Researcher: The target is TssJ, a type VI secretion system lipoprotein from Alphaproteobacteria. Its site combines helices, strands and loops, with hydrophobic side chains among charged ones.

The target sequence is: MITRRLLFTLPAALTLPAALPGCAGAPPPPAVLNLTMQGGADQNPDPVGKPASVAVRVFQLAATAKFERADVFALIEREATTLGTDGLGSEEFVLAPGETRKIERELKKGVQFIGAIALFRDIDRAKWRQIAPAPSSGPVNLMLKTAGITATLAAA

The starting minibinder, our first incumbent, is: SEEAEEEFLREFRRLEKELEDLMEKLREIIESAGEMSPEERDYAFRKIAHDFYVLFVDFGSLFKRFLQ

In silico complex, binder last:
Amino acid sequence: MITRRLLFTLPAALTLPAALPGCAGAPPPPAVLNLTMQGGADQNPDPVGKPASVAVRVFQLAATAKFERADVFALIEREATTLGTDGLGSEEFVLAPGETRKIERELKKGVQFIGAIALFRDIDRAKWRQIAPAPSSGPVNLMLKTAGITATLAAA
Amino acid sequence: SEEAEEEFLREFRRLEKELEDLMEKLREIIESAGEMSPEERDYAFRKIAHDFYVLFVDFGSLFKRFLQ
């Protein structure tokens, strides 16, 4: 009485854990950006050295590579094509010298970074681009500052 | 006030002169475009467009400041 050769069918051991109904918790809270924008008293000087208002654009980003490699003109003129799936939206503001503005925005799903650009008059010499990480849930507090021809973006 | 109106007109004339200067730069770019490489021409037109945008932000800021 010889056991016939069993075709070894490796059971596709579904290593999937048993999913219990009702084990899904409440979804995490949405990510919320609290952004303070501070226009420096000396920002964006005109040809006679007078400080001027500056347009800034704030981007919600899924990834940074296309944003970091783009020139400023591509970001402004062809945002969707330039950023592709990395770009999840943007908003523009104008900051007067010495102005402080605060905004609160719920971040779109998939945002991992906040990008900012400042459209300085002397764009070829400016530090006009910045990036900061964004959480997948809950608040993040950022400060966007302009001083001279430099933009900074950091945790507030 | 009369003093605020005089300052507005002074600043407006300054921006108007900058606009005239940008229009002249644009004319020069157009007249020399055939002698530029494609990369030089693309950059020149994009840069001048940026310069116009910056100037219009300056006009908007001036109007906002004096209408408050």

Modeller: All structures and binding changes here are computed predictions, not laboratory measurements. Residues belong to the binder unless I call them the target's.

Researcher: How does Arg46Tyr rate as a mutation?

Modeller: Very harmful, the prediction says. Arg46, on helix 2, lies against target Phe73 and forms a salt bridge with target Glu77. Tyrosine cannot supply that charge, which may be why no reliable complex emerges.

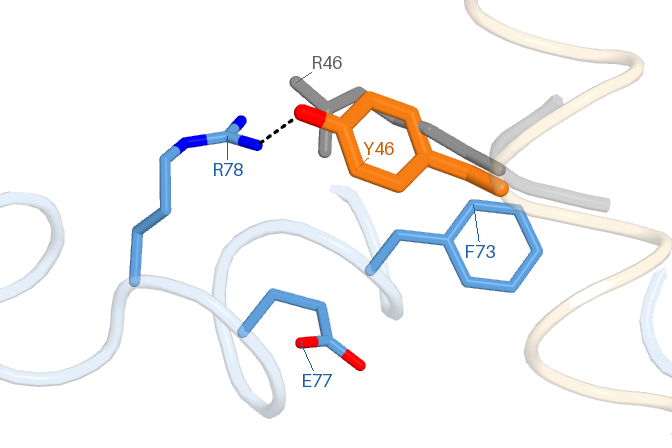
Arg46Tyr, old side chain gray and new orange, with target Phe73, Glu77 and Arg78 in blue. Throughout, dashed lines are the polar contacts of just the one model drawn; some don't hold up in repeat predictions, and the text doesn't count them.

Researcher: Do Glu18Lys, Tyr43Arg and Arg46Ala strengthen binding?

Modeller: No, predicted binding gets far weaker, with no dependable pose. Besides Arg46, they remove helix 1's Glu18, which pairs with target Arg121, and helix 2's Tyr43, which touches target Phe73 and hydrogen-bonds to target Asp124. The blame cannot be divided.

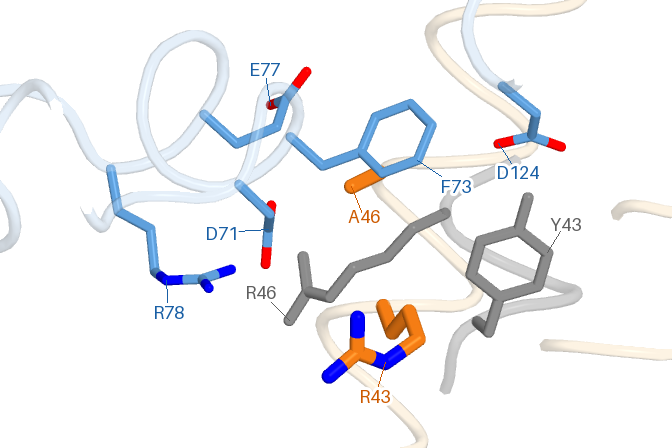
Arg46Ala and Tyr43Arg near target Phe73, Glu77 and Asp124.

Researcher: Glu11Asp: gain, loss or wash?

Modeller: A predicted wash. Glu11 on helix 1 only grazes target Lys50, so the shorter aspartate probably forfeits little by losing touch. The incumbent stays.

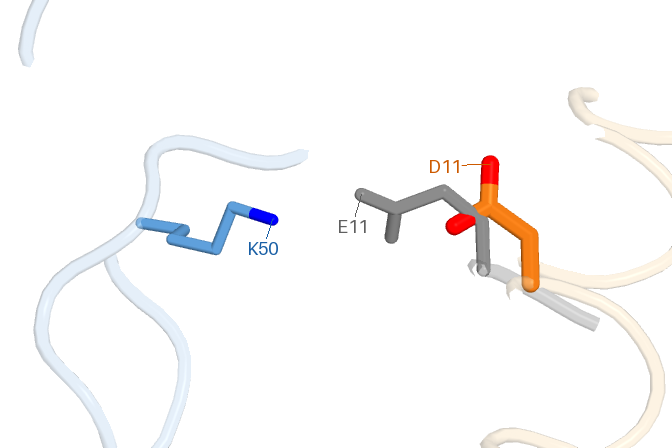
Glu11Asp near target Lys50.

Researcher: Rate His50Asn.

Modeller: Very harmful, as modelled. His50 on helix 2 nestles among target Phe73, Leu119 and Ile123 and hydrogen-bonds to the target's Phe120 backbone. Asparagine contacts only target Leu119, and Asp58 loses its salt bridge to target Arg121. This hydrophobic patch seems to need more bulk.

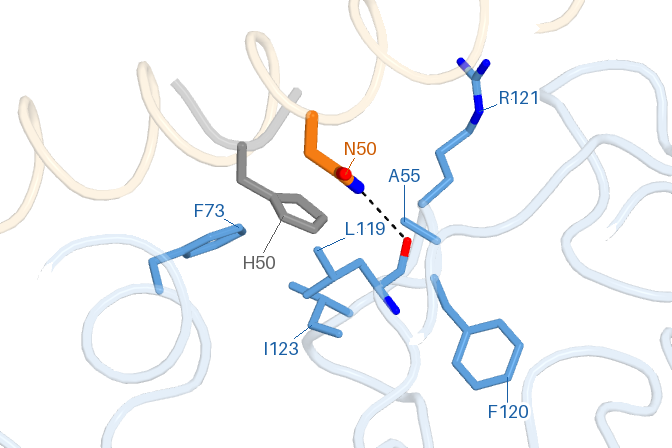
His50Asn with target Phe73, Leu119, Phe120 and Ile123.

Researcher: Do Arg14Tyr, Arg46Glu and Lys47Ser improve binding?

Modeller: No, computed binding is far weaker, and the binder's placement becomes uncertain. Arg14 only brushes target Lys50, but Lys47 rests on target Phe73 and Ile123. Shortening it could cost packing, while Glu46 could repel target Glu77.

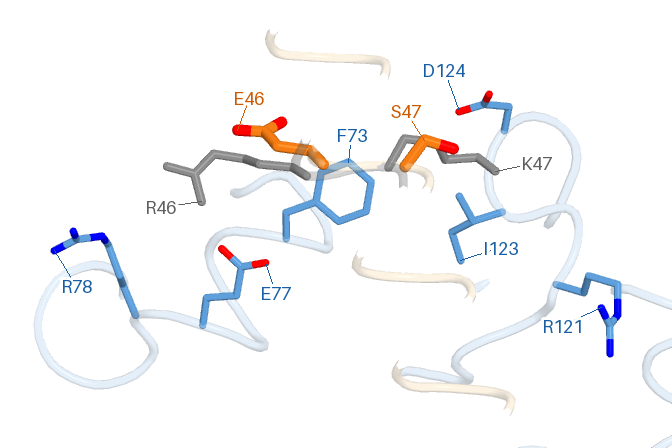
Arg46Glu and Lys47Ser near target Phe73, Glu77 and Ile123.

Researcher: Tyr53Arg with Ser61Ala: gain, loss or wash?

Modeller: A predicted gain, making a new incumbent. On helix 2, Tyr53 touches target Ala55 and Leu119 and hydrogen-bonds to target Glu92; arginine leans on target Ile76 instead. Ala61 gives up a hydrogen bond to target Ser53. These contacts don't explain the improvement, and neither mutation is isolated.

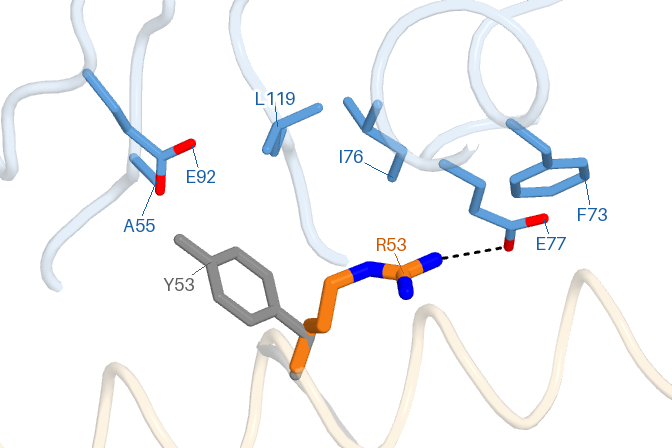
Tyr53Arg with target Ala55, Ile76, Glu92 and Leu119.

Researcher: How do Glu11Lys and Arg46Phe rate?

Modeller: Very harmful, by prediction. In this incumbent Glu11 pairs with target Lys50, which lysine cannot do. Phe46 reaches target Val72 and Phe73 but loses the bridge to target Glu77. Either lost charge pair could matter.

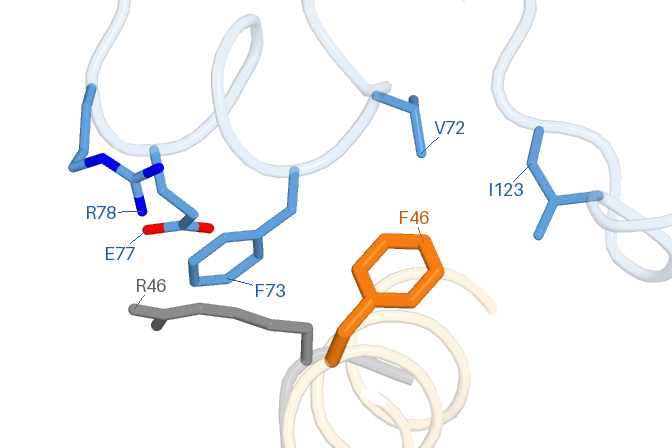
Arg46Phe with target Val72, Phe73 and Glu77.

Researcher: Do Ala49Arg, Arg53Met and Val57Ala strengthen binding?

Modeller: No, it is expected to weaken greatly. Ala49 has no stable contact, while Arg53 meets target Ile76 and Val57 meets target Ser53. Without a trustworthy pose for the mutant, the cause stays unclear.

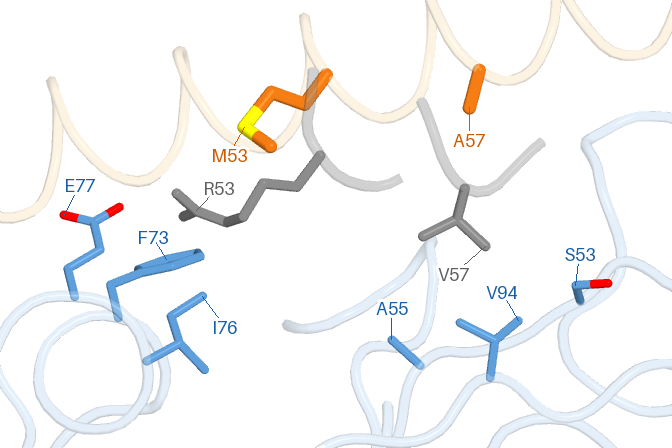
Arg53Met and Val57Ala near target Ser53 and Ile76.

Researcher: Glu11Asp on this incumbent: gain, loss or wash?

Modeller: A computed wash, so it isn't kept. The salt bridge to target Lys50 fades to a glancing contact, suggesting that this pair contributes little.

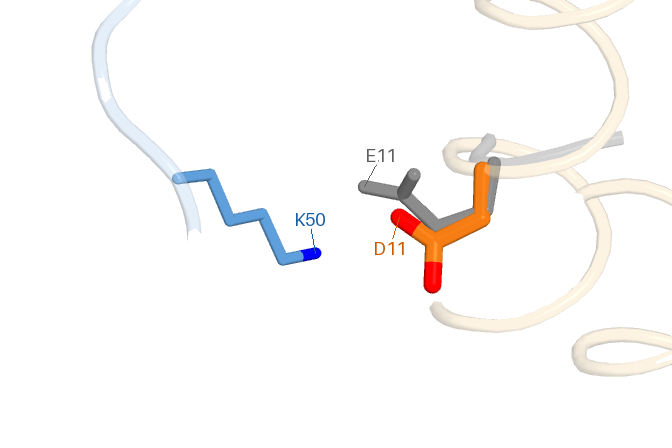
Glu11Asp beside target Lys50.

Researcher: Rate His50Ser.

Modeller: Very harmful in the prediction, which finds no convincing complex. Serine is probably too small to replace the ring between target Phe73, Leu119 and Ile123, echoing asparagine.

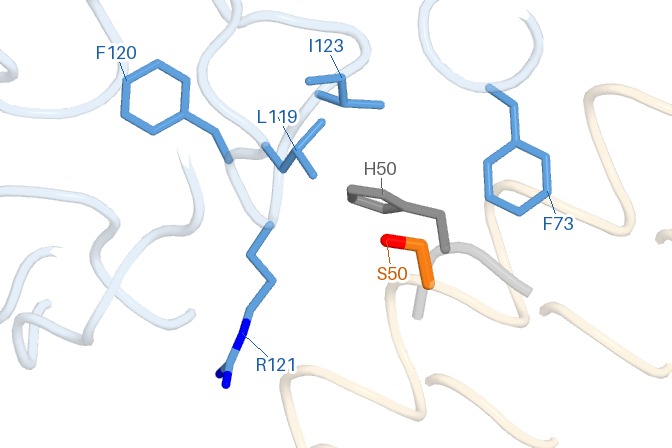
His50Ser with target Phe73, Leu119 and Ile123.

Researcher: Does Arg46Ile strengthen binding?

Modeller: No, modelled binding gets far weaker. Isoleucine still touches target Phe73 but cannot pair with target Glu77, and Tyr43 slips off that phenylalanine. Hydrophobic contact alone appears insufficient here.

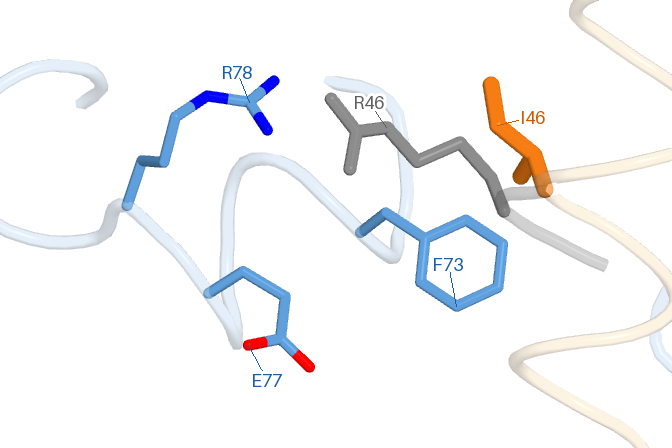
Arg46Ile with target Phe73, Glu77 and Arg78.

Researcher: Arg14Lys, Glu18Lys and Tyr43Trp: gain, loss or wash?

Modeller: A large predicted loss. Lys14 remains near the like charge of target Lys50, and position 18 switches its salt bridge from target Arg121 to target Asp46. Trp43 loses tyrosine's packing on target Phe73 and hydrogen bond to target Asp124, a plausible but unisolated cause.

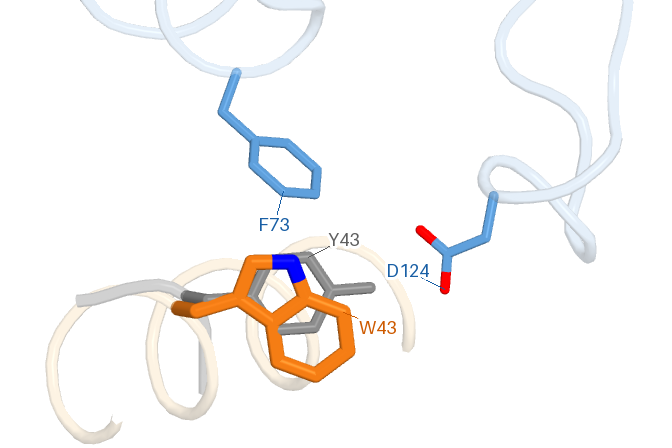
Tyr43Trp with target Phe73 and Asp124.

Researcher: How does His50Tyr rate?

Modeller: Beneficial, the prediction says, and it joins the incumbent. Tyrosine keeps histidine's contacts, extends to target Val72 and Ile76, and adds a hydrogen bond to the target's Leu119 backbone. The larger ring probably fills the hydrophobic patch better while still satisfying polar backbone groups.

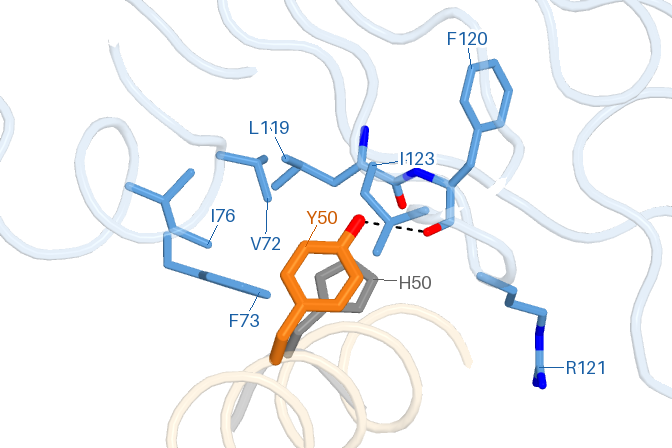
His50Tyr with target Val72, Phe73, Ile76, Leu119 and Phe120.

Researcher: Do Lys47Gln and Asp51Asn improve binding?

Modeller: No, predicted binding gets weaker. Gln47 trades packing on target Phe73 and Ile123 for a hydrogen bond to target Asp124, and Asn51 loses a faint contact with target Arg121. Lysine's long hydrocarbon stem may be worth more than the new bond, though the mutations come together.

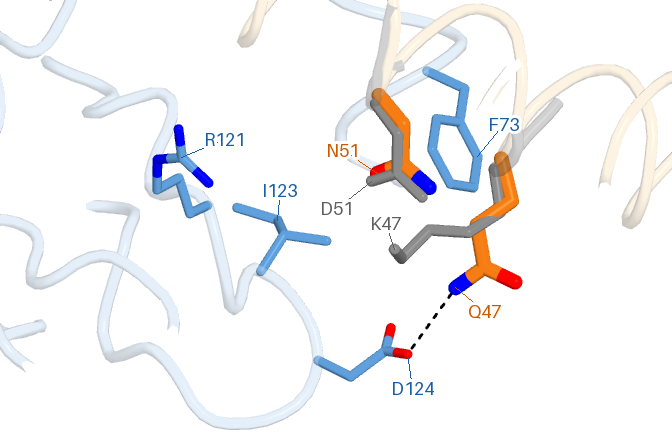
Lys47Gln and Asp51Asn near target Phe73, Arg121, Ile123 and Asp124.

Researcher: Glu11Asp, Glu18Ile and Asp58Asn: gain, loss or wash?

Modeller: A computed gain, and all three carry forward. Asp11 keeps the bridge to target Lys50. Ile18 settles against target Pro47, removing a negative charge near target Asp46. Asn58 lies against target Ser53 and hydrogen-bonds to its backbone. Positions 18 and 58 both surrender salt bridges to target Arg121, so better packing and less repulsion may outweigh those. Glu11Asp alone is neutral in earlier rounds, which points to the other two without separating them.

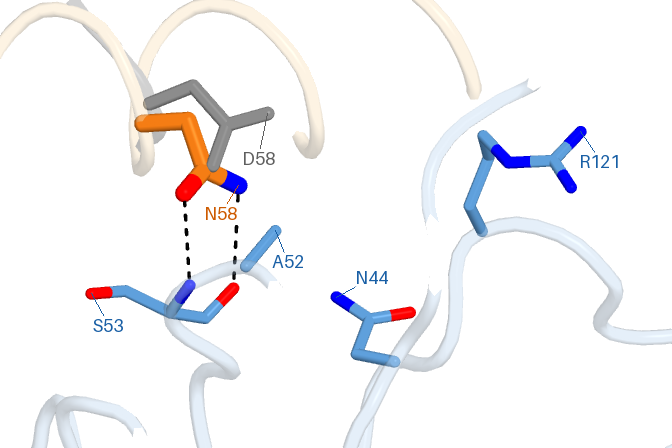
Asp58Asn with target Ser53 and Arg121.

Researcher: Rate the reversion Tyr50His.

Modeller: Harmful, as modelled, so tyrosine stays. Histidine no longer reaches target Val72 and Ile76 or bonds to the target's Leu119 backbone. This supports tyrosine's advantage in a second background.

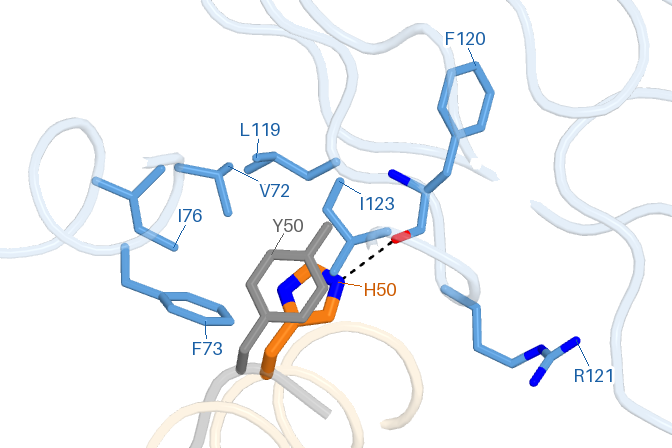
Tyr50His with target Val72, Phe73, Ile76 and Leu119.

Researcher: Do Arg14Glu, Tyr50Met and Asp51Ile strengthen binding?

Modeller: No, expected binding is far weaker. Glu14 leaves target Lys50, and Ile51 finds no lasting partner. Met50 retains much of the hydrophobic patch but loses target Phe120, target Ile123 and the backbone hydrogen bonds. That fits a need for a polar ring, although this round cannot single it out.

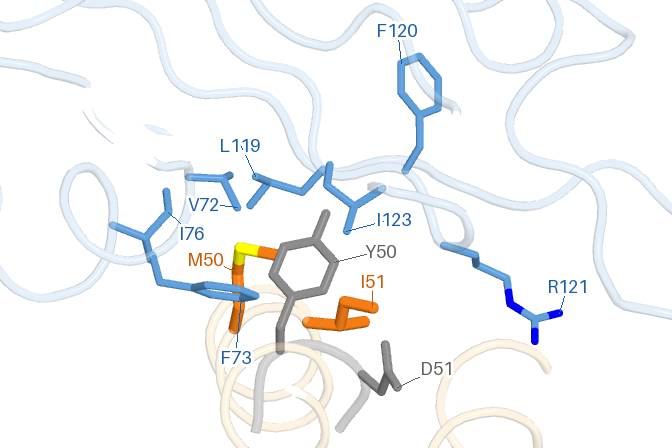
Tyr50Met and Asp51Ile near target Phe73, Leu119, Phe120 and Ile123.

Researcher: Arg14Trp with Arg46Trp: gain, loss or wash?

Modeller: A large modelled loss. Trp14 moves from target Lys50 to target Asp46 and Val48, hydrogen-bonding to the aspartate, while Ile18 loses target Pro47. Trp46 lies against target Phe73, Glu77 and Arg78 without a salt bridge. Arg53 now pairs with that glutamate, but the new contacts apparently don't compensate.

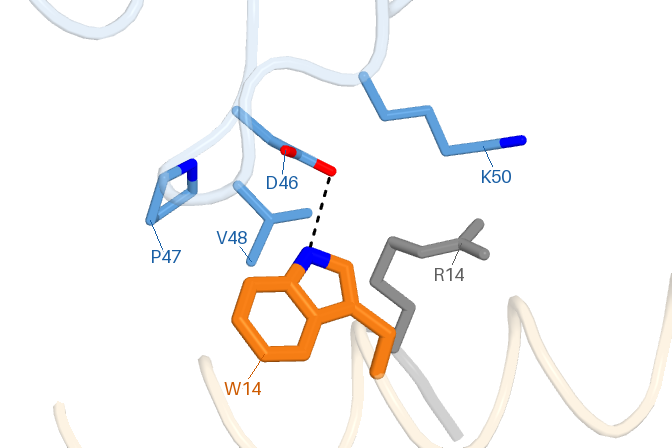
Arg14Trp with target Asp46, Pro47, Val48 and Lys50.

Researcher: Which design is best overall?

Modeller: The one carrying Glu11Asp, Glu18Ile, His50Tyr, Tyr53Arg, Asp58Asn and Ser61Ala. Its predicted binding is far better than the start's, and its interface is confidently modelled.

Its sequence is: SEEAEEEFLRDFRRLEKILEDLMEKLREIIESAGEMSPEERDYAFRKIAYDFRVLFVNFGALFKRFLQ

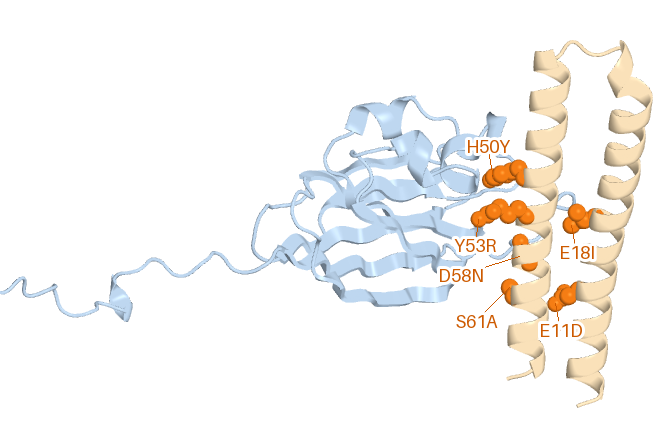
The final complex, target pale blue and binder pale orange, with side chains that differ from the start as orange spheres.

Researcher: What does this target want from a binder?

Modeller: The predictions favor a helix covering the hydrophobic patch around target Phe73. At binder position 50 they prefer a large ring that also hydrogen-bonds to the target's Leu119 and Phe120 backbone, with tyrosine ahead of histidine. At 46 they favor arginine, which combines packing with a salt bridge to target Glu77. Tyr43 and Lys47 also flank that phenylalanine, though their evidence comes from combined mutations.

With the same caution, they favor Arg53 against target Ile76, hydrophobic Ile18 against target Pro47, and neutral, polar Asn58 at target Ser53. Either acid serves at position 11. They argue against small polar residues at 50, and against exchanging Arg46 for a hydrophobic or aromatic side chain, even one that still touches the target.